The binder covers a surface of β-strands and adjoining loops on the MHD domain of the AP-4 complex subunit mu from Dictyostelium discoideum. This surface mixes exposed aromatic rings with lysines, arginines and a few acidic side chains. All structures and binding outcomes described here are computed, and none is measured in the laboratory.

Target sequence: DNEIYIDLCERLTVLYSSNGTILRNEITGKIQMKSYLRGNPALSLGLSPEFTFKTIANRDESNENEIDNNNIGGVSNLSAPSSNTTSFIVDDCSFHECAGSGFQPNNTINFKPPQGDFTLLKYRISNNNYTPFLVKTNLESTIRNRFDLVVTIRSNFSNKVVPNFIFVSIPVPKSTKSLTHSLDYGSQNQKVEYKQSTQAGNLVFWSIKKLRGGMETILRIQIHVDGATSSSSNNNQQQQQPQIDVGSTLRKEIGPIGLEFSIPQFSCSTLQIKFLKMLGSNISPIRWIRYITDSKSFVSR

Starting binder, 70 residues: MEGESDEEYIKRLAKGLIKVVETGDEEAFLRNFPGISKRGLDFLKEIVEAAMEDDDEDIEDLMFQLENIQ

The binder meets the target through helices 3 and 4 and nearby loops. Each round makes substitutions in the current lead, the best design so far, and is judged against it.

## Round 1: positions 50 and 70

If Ala50→Ser and Gln70→Leu are made, binding is likely to be far poorer. In the starting design, Ala50 in helix 3 grazes target Asn164, and the terminal Gln70 rests on target Trp288. The variant has no reliable binding pose, so neither substitution can be singled out.

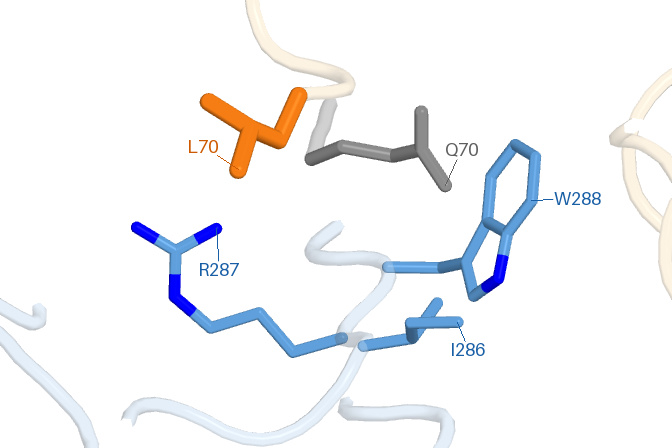
Gln70→Leu beside target Arg287 and Trp288, with the old side chain gray, the new one orange and target residues blue. In every panel, a dashed line is a polar contact in that particular model; only those that persist from model to model count as bonds in the text.

## Round 2: positions 11 and 43

Lys11→Glu with Phe43→Arg sends predicted binding sharply downward. Lys11 in helix 1 has no lasting target contact, whereas Phe43 in helix 3 lies against target Tyr5, Trp288 and Arg290. No dependable pose emerges, plausibly because a positive charge replaces a well-packed ring beside a target arginine.

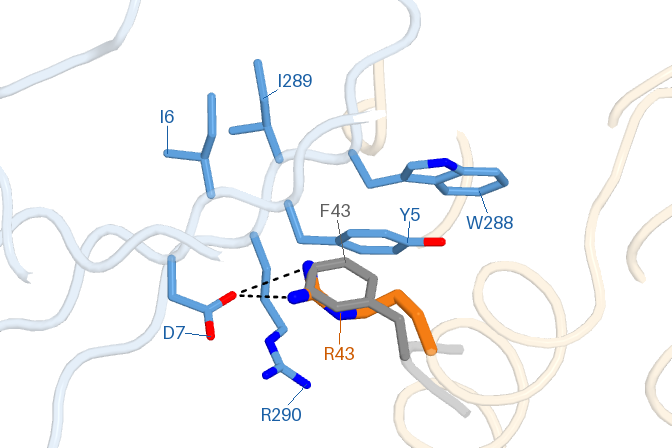
Phe43→Arg among target Tyr5, Trp288 and Arg290.

## Round 3: positions 43 and 46

After Phe43→Tyr and Glu46→Arg, the predicted affinity is much lower. Glu46 in helix 3 forms a salt bridge with target Arg290, which an arginine would be expected to repel. The added hydroxyl at 43 may also fit badly, but the variant's pose is too uncertain to tell.

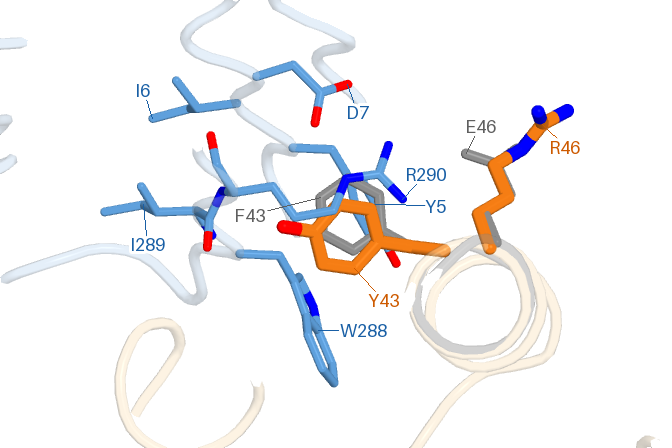
Phe43→Tyr and Glu46→Arg, laid onto the earlier design's pose, near target Tyr5, Trp288 and Arg290.

## Round 4: positions 44 and 50

With Leu44→Phe and Ala50→Gly, binding is likely to be poorer. Position 44 in helix 3 still touches target Trp288, but Gly50 loses the light contact with target Asn164. The backbone hydrogen bond from binder Ile69 to target Ile289 also disappears. The bulkier ring may displace the binder's tail, or glycine may loosen the helix.

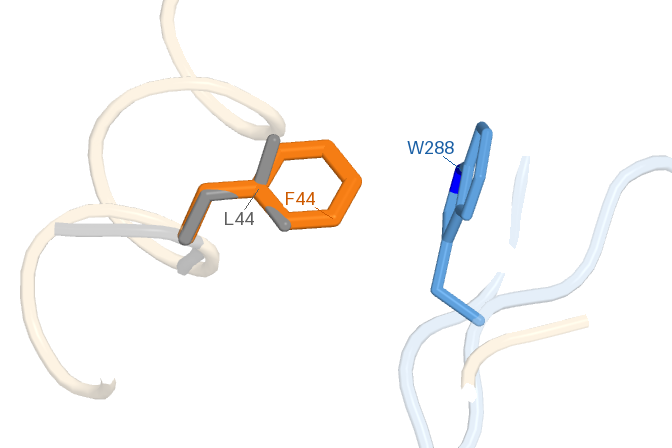
Leu44→Phe against target Trp288.

## Round 5: positions 57 and 65

Glu57→Tyr with Gln65→Leu moves predicted binding strongly upward. Loop position 57 gives up its salt bridge to target Lys210 and now only brushes it. In helix 4, Leu65 keeps the contact with target Pro264 and adds packing and a backbone hydrogen bond to target Gln265. A nonpolar side chain plausibly suits the proline ring better.

Helix 3 adjusts too: Phe43 reaches target Ile289 while losing its backbone hydrogen bond to target Arg290, Ala50 settles on target Asn164, and Ala51 makes a backbone hydrogen bond to target Lys210. Both substitutions carry forward in the new lead.

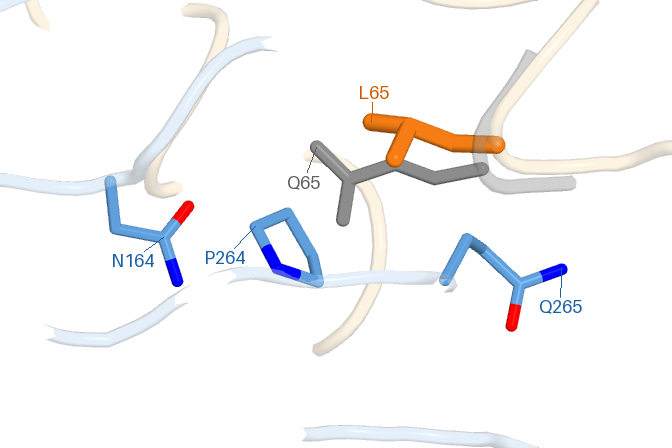
Gln65→Leu beside target Asn164, Pro264 and Gln265.

## Round 6: positions 54 and 65

After Asp54→Glu and Leu65→Gln, the modelled affinity is far lower. The longer loop side chain at 54 leaves target Lys210 for a salt bridge with target Lys209. Gln65 retains only target Pro264, and the contacts of Phe43 with target Ile289 and Ala50 with target Asn164 vanish. The new salt bridge apparently cannot repay the lost packing.

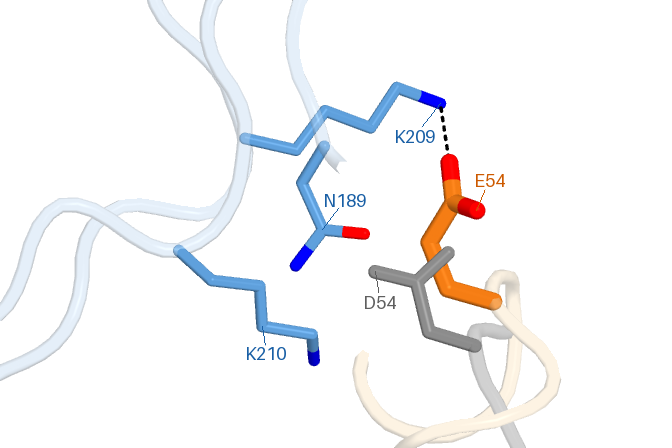
Asp54→Glu near target Asn189, Lys209 and Lys210.

## Round 7: positions 64 and 69

If Phe64→Val and Ile69→Leu are made, much poorer binding is expected. Phe64 in helix 4 covers target Lys160 and Val161, while the shorter valine scarcely reaches Lys160. In the tail, Leu69 keeps its backbone bond to target Ile289 but moves from target Trp288 to Arg290. Binder Ile36 also leaves Trp288, and Phe43 and Ala50 lose their added packing. Both ends of the interface seem to loosen.

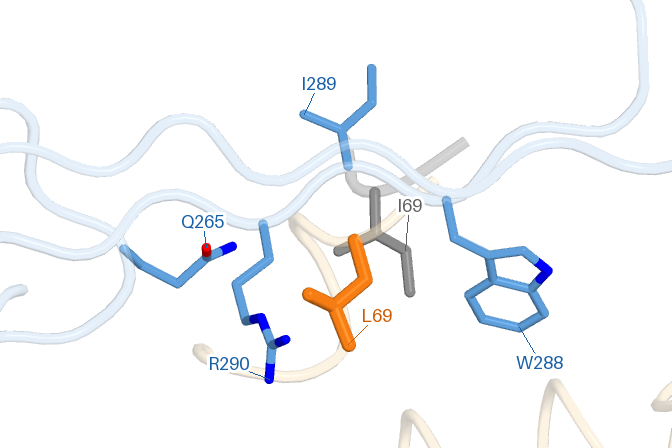
Ile69→Leu beside target Trp288, Ile289 and Arg290.

## Round 8: positions 40 and 64

For Gly40→Asn with Phe64→Met, the predicted direction is steeply downward. Gly40 in helix 3 makes a backbone hydrogen bond to target Tyr5, a close approach that may leave no room for a side chain. Methionine also removes the flat ring from target Lys160 and Val161. Without a credible pose, either explanation remains open.

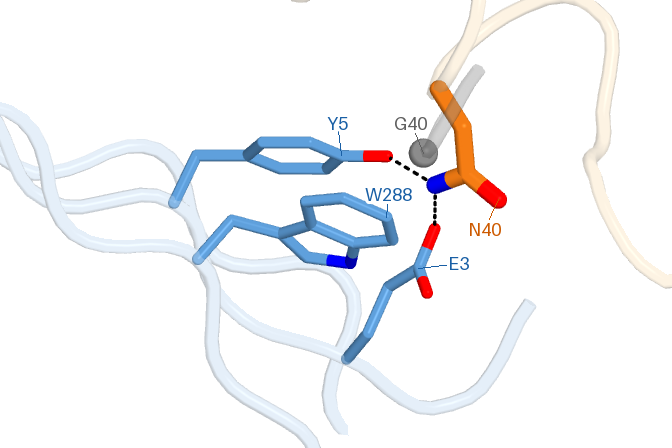
Gly40→Asn near target Glu3, Tyr5 and Trp288.

## Round 9: positions 54 and 64

After Asp54→His and Phe64→Gln, the predicted affinity is lower. His54 shifts from target Lys210 to Lys209 and lacks the negative charge that suits both. Gln64 touches target Lys160 but not Val161, and Ala50 leaves target Asn164. A polar amide is probably an incomplete replacement for the ring.

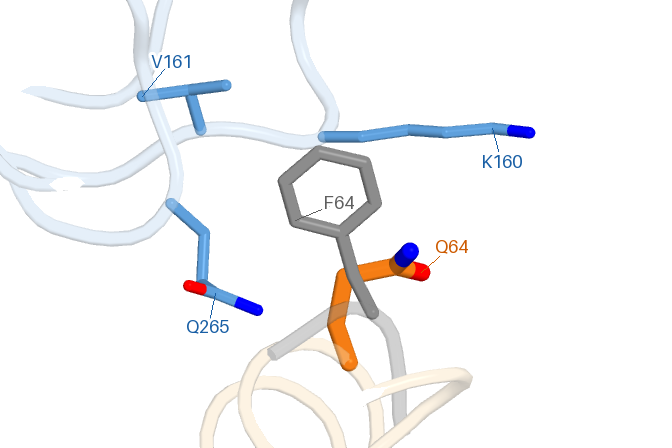
Phe64→Gln beside target Lys160, Val161 and Gln265.

## Round 10: positions 64 and 65

With Phe64→Leu and Leu65→Ile, binding is likely to be far weaker. The lead uses these neighbors to cover target Lys160, Val161, Pro264 and Gln265, and the variant finds no convincing pose. Both replacements are hydrophobic, which suggests that shape matters too: leucine lacks a flat face, and isoleucine branches close to the helix backbone.

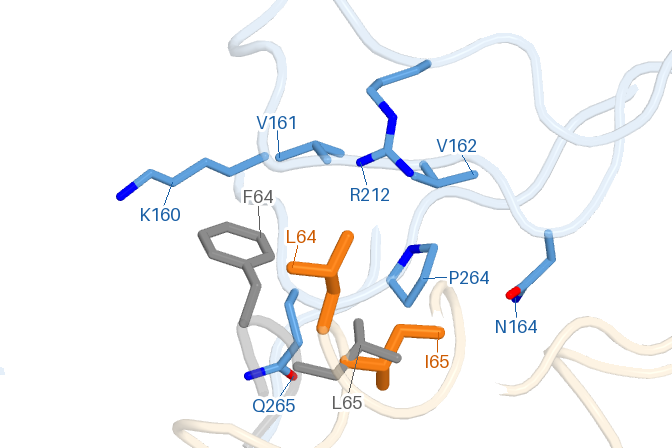
Phe64→Leu and Leu65→Ile near target Lys160, Val161, Pro264 and Gln265.

## Round 11: positions 50 and 57

Ala50→Ser with Tyr57→Trp leaves predicted binding about level. Ser50 stays on target Asn164 and adds a hydrogen bond to it, while Trp57, like tyrosine, only skims target Lys210. The lead is unchanged. Serine's tolerance here points toward Gln70→Leu as the trouble in round 1, although the backgrounds differ.

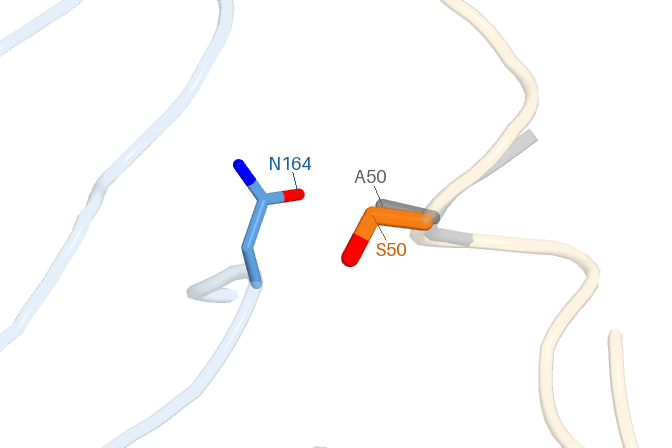
Ala50→Ser beside target Asn164.

## Round 12: positions 19 and 65

After Lys19→Glu and Leu65→Gln, the computed affinity is lower. Position 19 in helix 1 has no stable target contact in either form. Gln65 again loses target Gln265, and the helix 3 changes of round 5 reverse, even though Tyr57 remains. This suggests that leucine supplies much of that round's gain, though an indirect effect of Glu19 is possible.

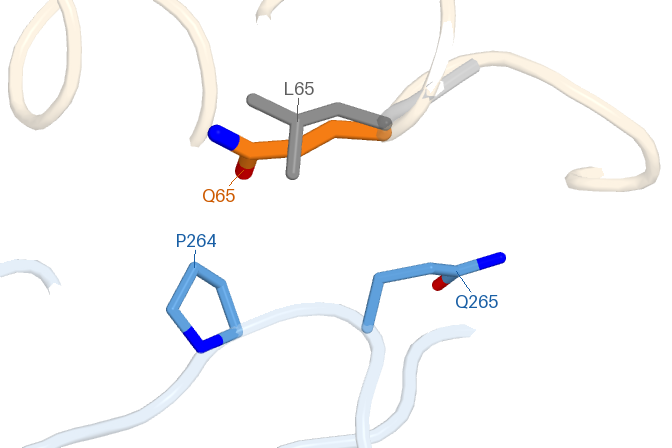
Leu65→Gln beside target Pro264 and Gln265.

## Round 13: positions 46 and 61

If Glu46→Leu and Asp61→Arg are made, binding is likely to be much poorer. In the lead, Glu46 pairs with target Arg290, and Asp61 in helix 4 pairs with target Arg212. Removing one negative charge and reversing the other leaves no trustworthy pose, as might be expected if these salt bridges help hold the helices in place.

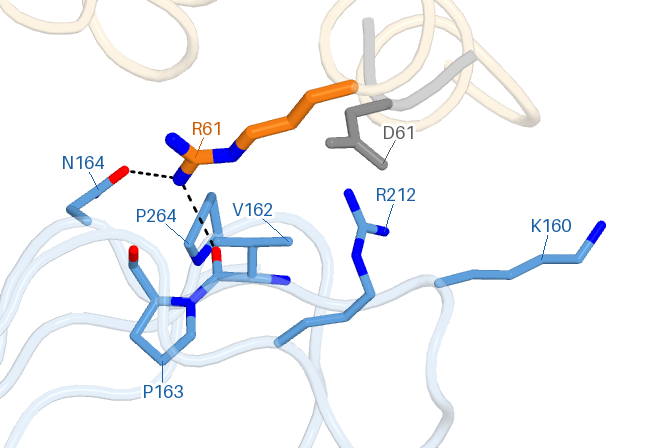
Asp61→Arg near target Val162, Asn164 and Arg212.

## Round 14: positions 39 and 53

Arg39→His with Glu53→Trp shifts predicted binding downward. His39 in helix 3 stays against target Tyr5 and Tyr36 and hydrogen-bonds to the latter, but lacks arginine's salt bridge to target Asp1. Loop position 53, formerly just touching target Lys209, now presses on it and on target Phe165. Meanwhile Phe43 leaves target Ile289 and Ala50 leaves target Asn164, so the new contacts may come at the cost of seating helix 3.

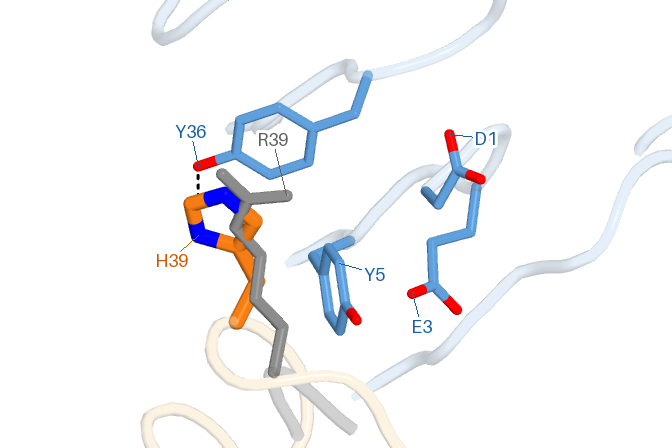
Arg39→His among target Asp1, Tyr5 and Tyr36.

## Round 15: positions 51 and 70

After Ala51→Glu and Gln70→Glu, the predicted affinity is far lower. Ala51 ends helix 3 with a backbone hydrogen bond to target Lys210, and Gln70 lies on target Trp288. The variant cannot be placed with confidence. A larger residue may crowd position 51, or a carboxylate may suit the tryptophan face less well than a neutral amide.

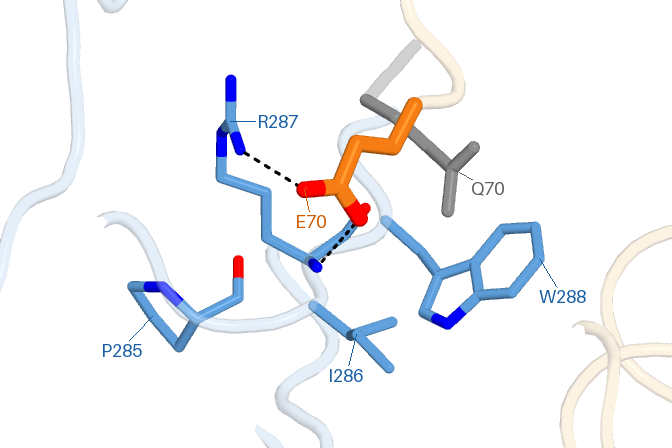
Gln70→Glu beside target Arg287 and Trp288.

## Round 16: positions 44 and 50

With Leu44→Met and Ala50→Pro, binding is likely to be better. Each keeps its target partner, Trp288 for Met44 and Asn164 for Pro50. Phe43 now reaches target Asp7 and regains its backbone hydrogen bond to target Arg290, while binder Ile47 gains target Pro264. Flexible methionine may mold to the tryptophan, and proline may reshape the end of helix 3, but their contributions cannot be separated. Both pass into the new lead.

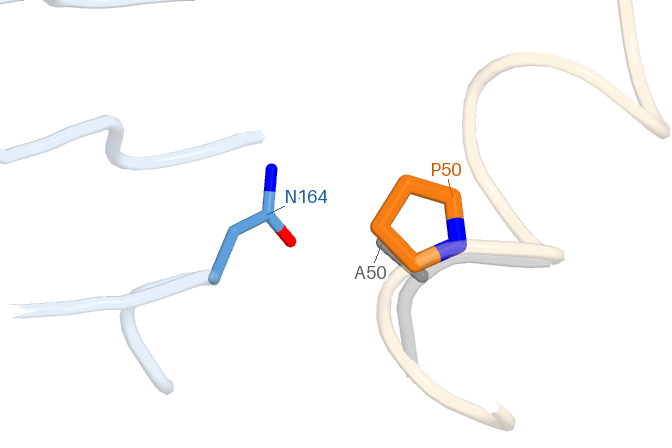
Ala50→Pro beside target Asn164.

## Round 17: positions 43 and 56

For Phe43→Ala with Asp56→His, predicted binding moves downward. Ala43 keeps target Tyr5 and Arg290 but loses Asp7, Trp288 and Ile289, and binder Ile47 slips off Arg290. In the loop, Asp56's hydrogen bond to target Asn189 and salt bridge to target Lys210 give way to a backbone bond from His56 to Lys210. Lost packing and lost charge pairing may both contribute.

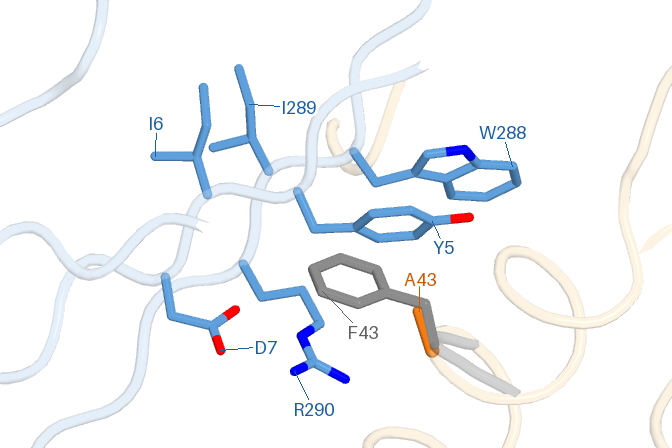
Phe43→Ala among target Tyr5, Asp7, Trp288, Ile289 and Arg290.

## What the target wants from a binder

The best design is the lead from round 16, carrying Leu44→Met, Ala50→Pro, Glu57→Tyr and Gln65→Leu. It has a confidently modelled interface and is predicted to bind far better than the starting design.

Final sequence: MEGESDEEYIKRLAKGLIKVVETGDEEAFLRNFPGISKRGLDFMKEIVEPAMEDDDYDIEDLMFLLENIQ

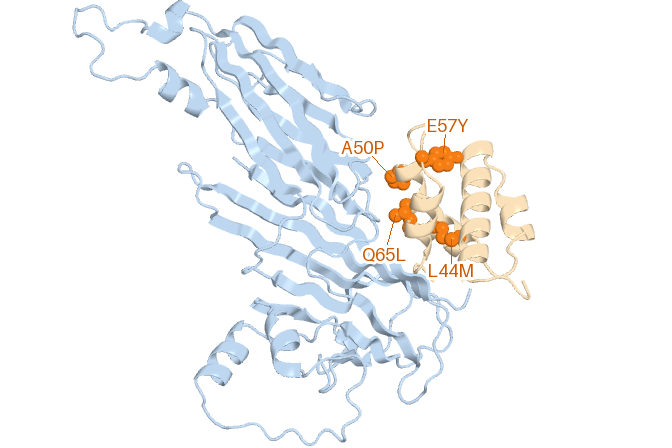
The final complex, with the target pale blue, the binder pale orange and side chains that differ from the start as orange spheres.

The predictions favor close packing around target Tyr5, Trp288 and Arg290. Binder Phe43 is central, with Ile36, Met44, Ile69 and Gln70 surrounding the tryptophan and Ile47 on the arginine. Gly40 and Ile69 supply backbone hydrogen bonds, while Ser37 and Arg39 meet the target's N-terminal edge. On the neighboring patch, they favor an aromatic Phe64 over target Lys160 and Val161, Leu65 over target Pro264 and Gln265, and a compact residue at 50, such as proline, against target Asn164.

They also favor keeping acidic side chains opposite the target's basic ones: binder Glu46 with Arg290, Glu53 with Lys209, Asp56 with Lys210 and Asp61 with Arg212. Position 57 is an exception, where tyrosine serves without a steady contact in the final model.

Since every substitution is tested with a partner, the warnings are inferences. The predictions argue against positive charge facing the target's arginines, replacing either interface phenylalanine, glutamine at 65, enlarging Gly40 or Ala51, and altering the last two residues. They give little reason to add a peripheral contact if it costs packing along helix 3.